A loop phenylalanine, on a surface rich in prolines, marks the site where a 63-residue helical minibinder meets its target, a DUF4265 domain-containing protein from Anaeromyxobacter. All structures and binding effects here are computed, and none has been tested in the laboratory.

Target sequence: MTVELEAAEGLVRVRVPLDRSPGEPGPAEDWIWAEPLGSGRFRVESCPFFAYGVSRDDVVSAAGAEGEESPRLEHVVEKGGHRTLRLALGPGAELGARPVQGLLERLLEVGCTHELLRPKIVAIDVPPEADLALVAELLQERAREGTLLWEWADPMPC

Starting binder: SEEEFIEELDKYKEYIENGETMSEVEKRMEREFGVDVANPEKMSGEYYLLYVIAYVFWRINNR

Predicted structure:
Amino acid sequence: MTVELEAAEGLVRVRVPLDRSPGEPGPAEDWIWAEPLGSGRFRVESCPFFAYGVSRDDVVSAAGAEGEESPRLEHVVEKGGHRTLRLALGPGAELGARPVQGLLERLLEVGCTHELLRPKIVAIDVPPEADLALVAELLQERAREGTLLWEWADPMPC
Amino acid sequence: SEEEFIEELDKYKEYIENGETMSEVEKRMEREFGVDVANPEKMSGEYYLLYVIAYVFWRINNR
Repeated sequence: MTVELEAAEGLVRVRVPLDRSPGEPGPAEDWIWAEPLGSGRFRVESCPFFAYGVSRDDVVSAAGAEGEESPRLEHVVEKGGHRTLRLALGPGAELGARPVQGLLERLLEVGCTHELLRPKIVAIDVPPEADLALVAELLQERAREGTLLWEWADPMPC
Repeated sequence: SEEEFIEELDKYKEYIENGETMSEVEKRMEREFGVDVANPEKMSGEYYLLYVIAYVFWRINNR
């Protein structure tokens, strides 16, 4: 299941300002696809690649800024029960290689879909019914081998 | 080329694994590619992609 199909139907881009101090490294913003709910509210329909604390199915408020095509996220209004985790492939690890593809297939079997920031970053949606201990163990197996680093982006104990 | 980009990414990940801070990574990018790290959103798409992927790796590596 790819996010591209859902992003194309009735979804809008929402800009996510990243909470960083002046002079801190990193991008200034992220973005997500979201379904408009009216009254400045949006349901998140994709996983962010840089932001923390925002997951698919959350309801967020966002407002337009003059001269900008996309509204900016103000805050999460209601959590939707999904979690987000993020992995970064280590040196020599390839997204298309069997160890990584096998991991993604196993995650899908337990209900976790993913989105790619090619060639090295994967954002993973973890639905509320997923077996969290199994998800963490699948990632830890690959991490112990040096294949990837991973983290909870929308919080879970590691 | 895509292969050259992946090789460059892997070098940056190794620098981070060997203890480089993100400030040191940024200075290396300025030196090697002539990019303006104070304004990363103004980088060309390939350099911006290198920057944000290195940043995500660094952030996870240093949690």

Each candidate makes swaps in the parent sequence, the best binder so far, and only an improvement is carried forward.

## Candidate 1

What does Glu14Tyr/Arg63His do, given that Glu14 touches target Pro91, while Arg63 lies against target Tyr52 and forms a salt bridge with Glu151?

Prediction: The modelled interface deteriorates sharply, leaving no reliable binding pose. Losing the salt bridge may contribute, but either swap could be responsible.

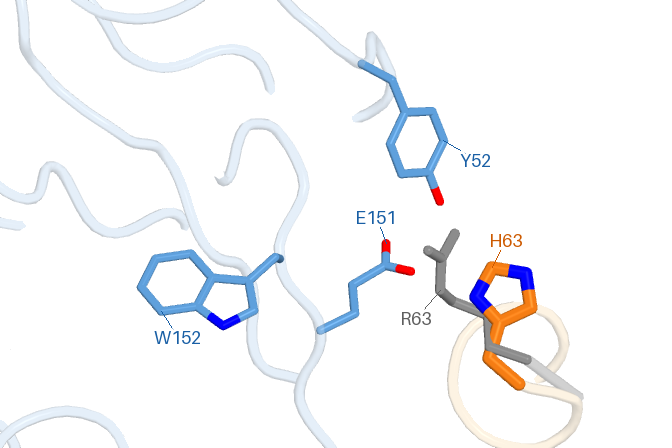
Arg63His, with the old side chain gray, the new one orange, and target Tyr52, Glu151 and Trp152 blue. Throughout, dashed lines are the polar contacts of just the one model drawn; the text goes by what most predictions agree on, which may be fewer bonds.

## Candidate 2

How does Glu26Ile/Tyr48Val fare, when Glu26 only grazes target Pro25 and Gly26, and Tyr48 target Pro27?

Prediction: The pair is expected to diminish binding greatly. The binder can no longer be placed with confidence, which such faint original contacts do not explain.

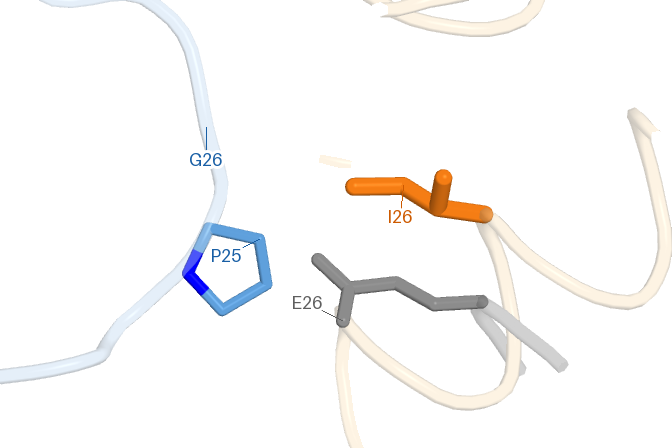
Glu26Ile beside target Pro25 and Gly26.

## Candidate 3

Binder Phe5 and Ile6, in the first helix, both rest on target Pro119. What follows from Phe5Leu/Ile6Thr?

Prediction: The modelled interface improves, and both swaps enter the parent sequence. Leu5 keeps the proline contact, while Thr6 hardly reaches the target. Binder Glu2 gains contact with target Pro119, and binder Arg59 hydrogen-bonds to the target's Phe50 backbone, though it also nears the like-charged Arg86. Smaller side chains may let the binder settle differently.

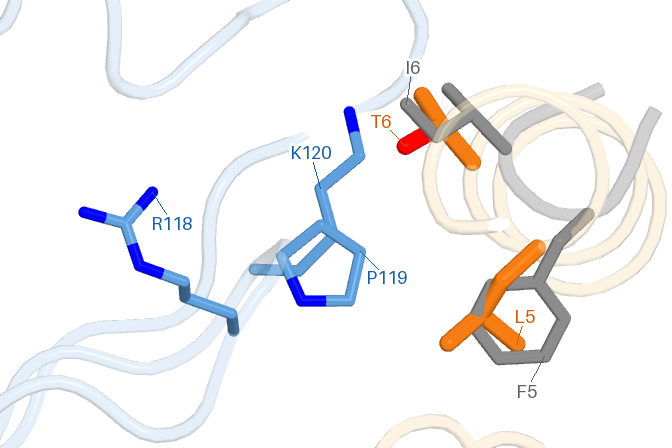
Phe5Leu/Ile6Thr near target Arg118, Pro119 and Lys120.

## Candidate 4

What about Glu2Trp, replacing a residue that touches target Arg118 and Pro119 and forms a salt bridge with the arginine?

Prediction: Modelled binding diminishes steeply. Trp2 touches both residues but offers no negative charge, so the salt bridge probably matters.

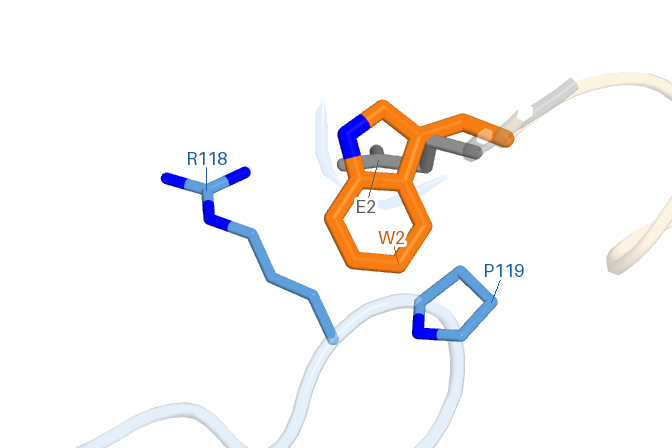
Glu2Trp beside target Arg118 and Pro119.

## Candidate 5

Binder Lys13 hydrogen-bonds to the target's Leu89 backbone and lies against Leu89, Gly90, Pro91 and the like-charged Lys120. What does Lys13Arg change?

Prediction: This swap is predicted to boost binding and is kept. Arg13 retains the hydrogen bond and touches target Pro91 and Leu149. Its charge no longer sits near target Lys120, plausibly easing repulsion, although contacts also shift elsewhere.

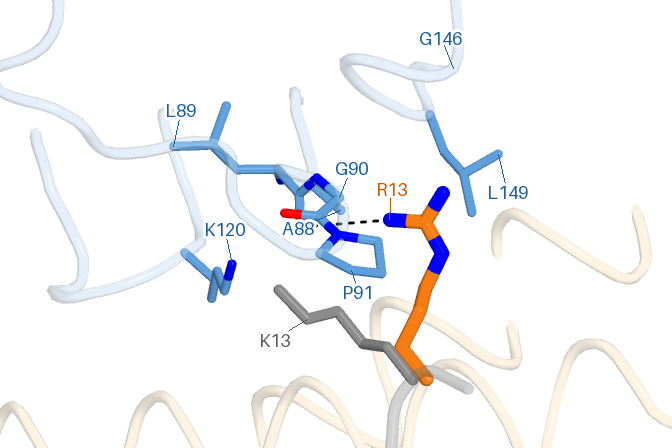
Lys13Arg among target Leu89, Pro91, Lys120 and Leu149.

## Candidate 6

How does Leu9Tyr/Tyr48Phe perform, with Leu9 against target Pro119 and Lys120, and Tyr48 skimming target Glu29 and Phe50?

Prediction: The modelled interface deteriorates badly. Tyr9 keeps only target Lys120, Phe48 has no stable partner, and binder Leu49 leaves target Leu117. Tyrosine may be too bulky for position 9.

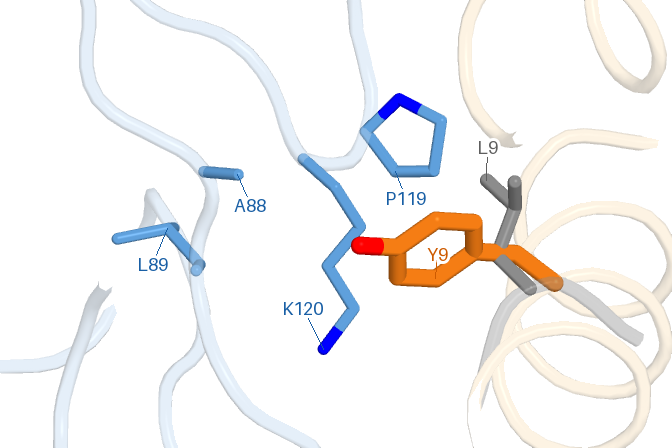
Leu9Tyr near target Ala88, Leu89, Pro119 and Lys120.

## Candidate 7

Binder Arg13 bonds to the target's Leu89 backbone and touches Pro91 and Leu149, while Ile60, in the binder's third helix, meets target Leu149, Trp150 and Glu151. What comes of Arg13Phe/Ile60Met?

Prediction: The modelled interface improves, so both swaps are carried forward. Phe13 gives up the hydrogen bond and lies against target Gly90, Pro91 and Lys120. Met60 keeps isoleucine's partners and adds target Arg86, Leu87 and Ala88. An uncharged ring beside lysine and a flexible chain spanning two strands could each help.

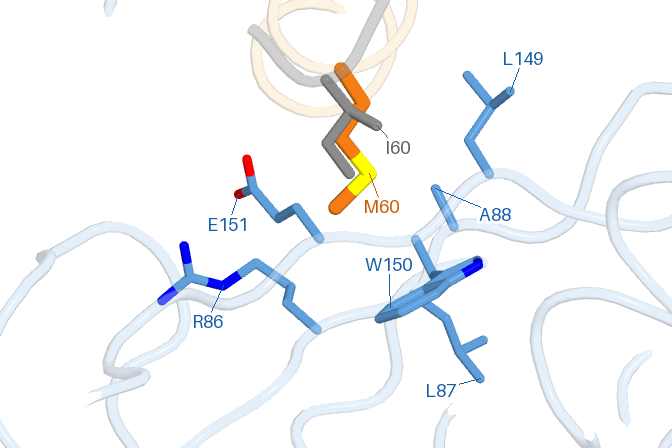
Ile60Met with target Arg86 to Ala88 and Leu149 to Glu151.

## Candidate 8

In the binder's second helix, Met22 rests on target Pro25 and Glu26 just brushes it. What does Met22Ile/Glu26Ile bring?

Prediction: Computed binding diminishes greatly. Both isoleucines touch the proline, but binder Glu41 loses its hydrogen bond to the target's Ala28 backbone. The branched side chains may shift this helix and the following loop.

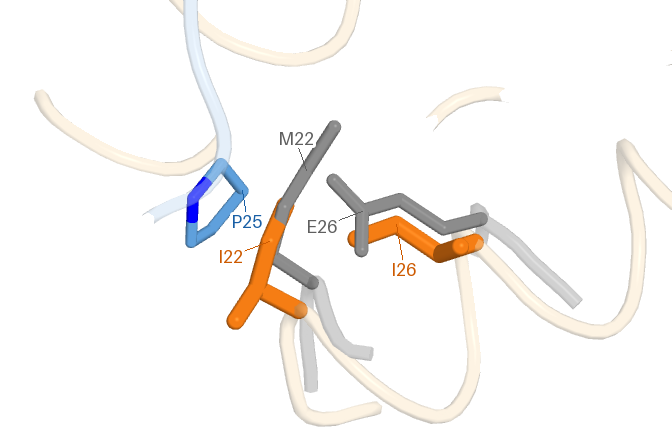
Met22Ile/Glu26Ile beside target Pro25.

## Candidate 9

What happens with Glu2Asp/Glu41Tyr, where Glu2 pairs with target Arg118 and touches Pro119, and Glu41 bonds to the target's Ala28 backbone?

Prediction: The modelled interface deteriorates. Asp2 keeps the charge but seems too short for the salt bridge, and Tyr41 makes no lasting contact. Either loss could account for the result.

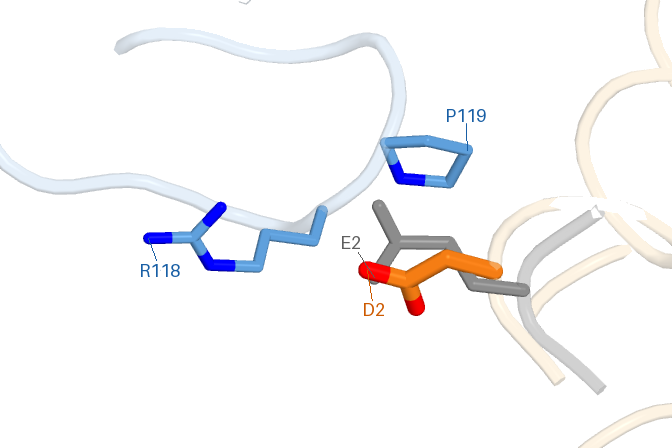
Glu2Asp near target Arg118 and Pro119.

## Candidate 10

Binder Phe13 contacts target Gly90, Pro91 and Lys120, and binder Ile53 contacts target Leu117, Lys120 and Ile121. How does Phe13Trp/Ile53Tyr compare?

Prediction: These swaps are expected to diminish binding. Trp13 reaches target Thr147 and Leu148, and Tyr53 bonds to the target's Leu89 backbone but leaves Leu117. Binder Asp10 loses its hydrogen bond to target Gly92, suggesting that the larger rings displace existing contacts.

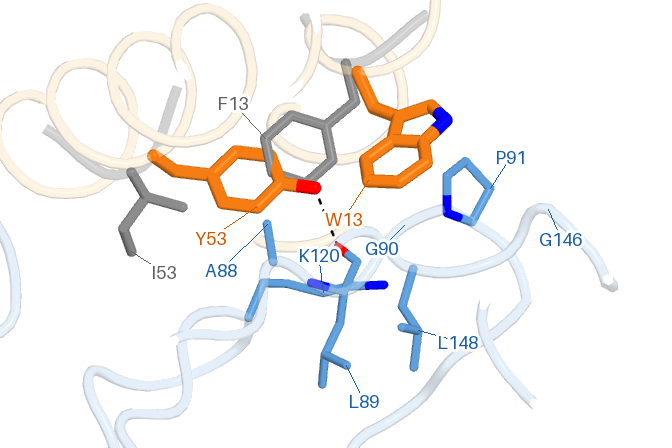
Phe13Trp/Ile53Tyr among target Leu89, Pro91, Lys120 and Leu148.

## Candidate 11

What of Ile53Val/Val56Ile, with Ile53 on target Leu117, Lys120 and Ile121, and Val56 on target Phe50 and Ile121?

Prediction: Here the modelled interface deteriorates. Val53 retains only target Ile121, Ile56 finds no new partner, and binder Arg59 loses its bond to target Phe50. Extra bulk at 56 apparently cannot replace reach at 53.

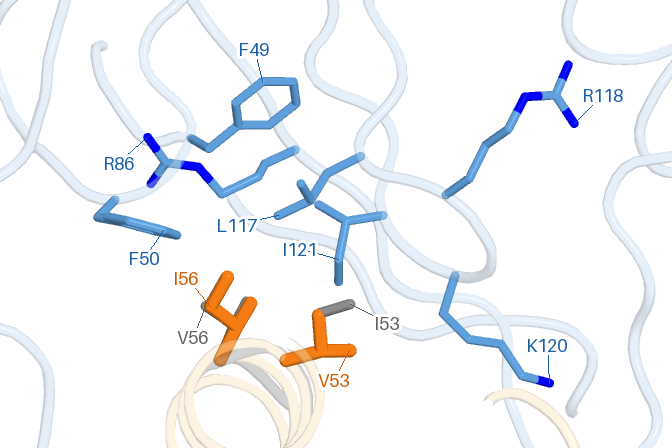
Ile53Val/Val56Ile near target Phe50, Leu117, Lys120 and Ile121.

## Candidate 12

Binder Met22 touches target Pro25, and binder Val52 sits against target Pro27 and Phe50. Where does Met22Tyr/Val52Asp lead?

Prediction: Binding is predicted to diminish sharply. Both positions keep their partners, but binder Glu41 and Arg59 lose their bonds to the target backbone. Pressing charged aspartate against nonpolar rings is a likely cost, though Tyr22 may contribute.

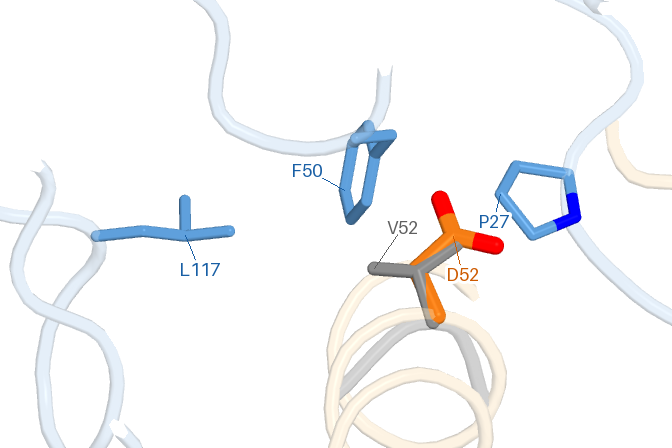
Val52Asp with target Pro27, Phe50 and Leu117.

## Candidate 13

What is the effect of Thr6Ile/Glu14Gln, when Thr6 grazes target Pro119 and Lys120, and Glu14 touches target Pro91?

Prediction: The modelled interface is essentially unchanged in quality, and the parent sequence stays. Ile6 regains target Pro119 and Gln14 keeps target Pro91, while binder Leu49 loses target Leu117. Gain and loss may cancel.

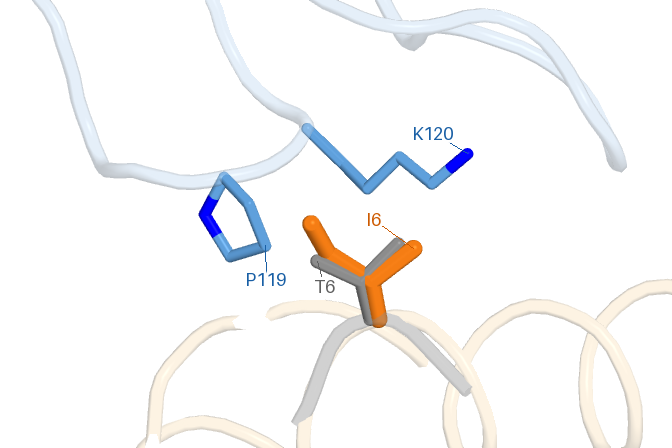
Thr6Ile beside target Pro119 and Lys120.

## Candidate 14

Binder Glu41 and Tyr51 hydrogen-bond to the target backbone at Ala28 and Gly26, respectively. What does Glu41Met/Tyr51Phe do?

Prediction: Modelled binding diminishes. Met41 has no consistent contact, and Phe51 touches target Gly26 and Pro27 without a bonding hydroxyl. Binder Glu26 gains a bond to target Gly26, seemingly too little to compensate.

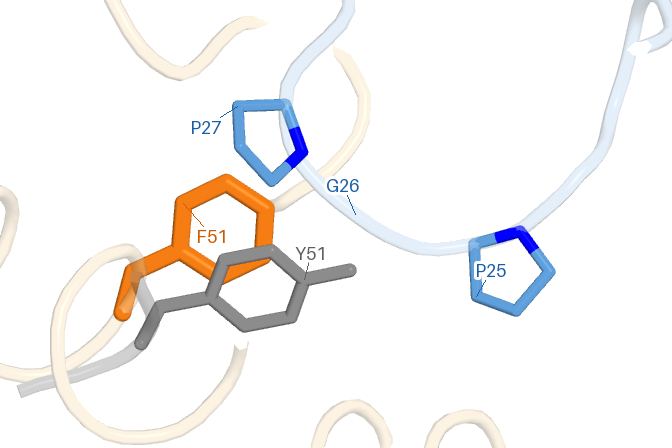
Tyr51Phe near target Pro25, Gly26 and Pro27.

## Candidate 15

How does Tyr51Thr/Met60Ala turn out, given Tyr51's bond to target Gly26 and Met60's reach across the target strands bearing Leu87 and Trp150?

Prediction: The modelled interface deteriorates severely, and no dependable pose emerges. Shortening both side chains probably removes support at two separate places.

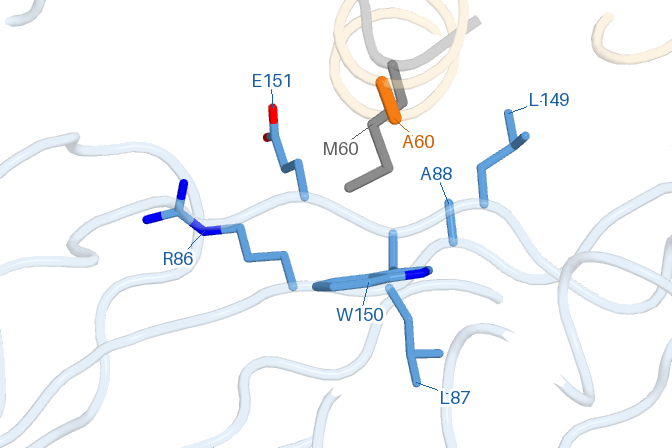
Met60Ala with target Arg86 to Ala88 and Leu149 to Glu151.

## Candidate 16

What follows from Met60Ala/Arg63Tyr, where Met60 spans those same strands and Arg63 now only brushes target Glu151?

Prediction: The pair is expected to diminish binding greatly. Ala60 reaches only target Leu149 and Glu151, and Tyr63 stays marginal. Binder Glu2 also loses its salt bridge, and binder Asp10 its backbone partner's hydrogen bond. Lost packing at 60 is the likelier cause, though it is not tested alone.

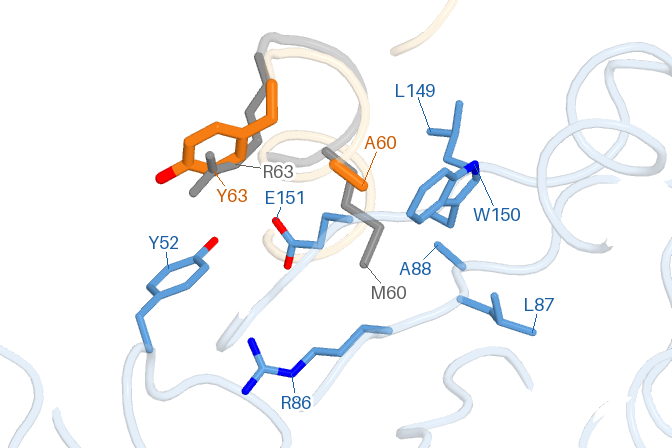
Met60Ala/Arg63Tyr among target Tyr52, Arg86, Leu149 and Glu151.

## What does this target want?

The best design is candidate 7, whose modelled interface is confident and much improved over the start. It carries Phe5Leu/Ile6Thr/Lys13Phe/Ile60Met.

Final binder: SEEELTEELDKYFEYIENGETMSEVEKRMEREFGVDVANPEKMSGEYYLLYVIAYVFWRMNNR

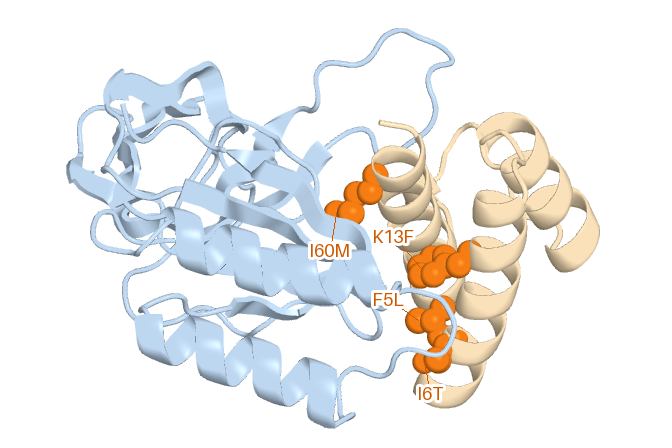
The final complex, with the target pale blue, the binder pale orange and the side chains changed from the start as orange spheres.

The predictions favor a nonpolar face on the binder's third helix: Val52, Ile53 and Val56 over target Pro27, Phe50, Leu117 and Ile121, and a long, flexible Met60 across two strands. On the first helix they favor Leu5 and Leu9 against target Pro119, and Phe13 beside target Pro91 and Lys120. Binder positions 6 and 14 appear to allow modest changes.

Around this core, the favored design keeps salt bridges from binder Glu2 to target Arg118 and from binder Asp10 to target Lys120, plus hydrogen bonds from binder Asp10, Glu41, Tyr51 and Arg59 to the target backbone.

The predictions disfavor removing those polar links, placing charge at 52, shortening 53 or 60, and adding bulkier rings at 9, 13 or 53. Most of these warnings come from paired swaps, so each position's share remains an inference.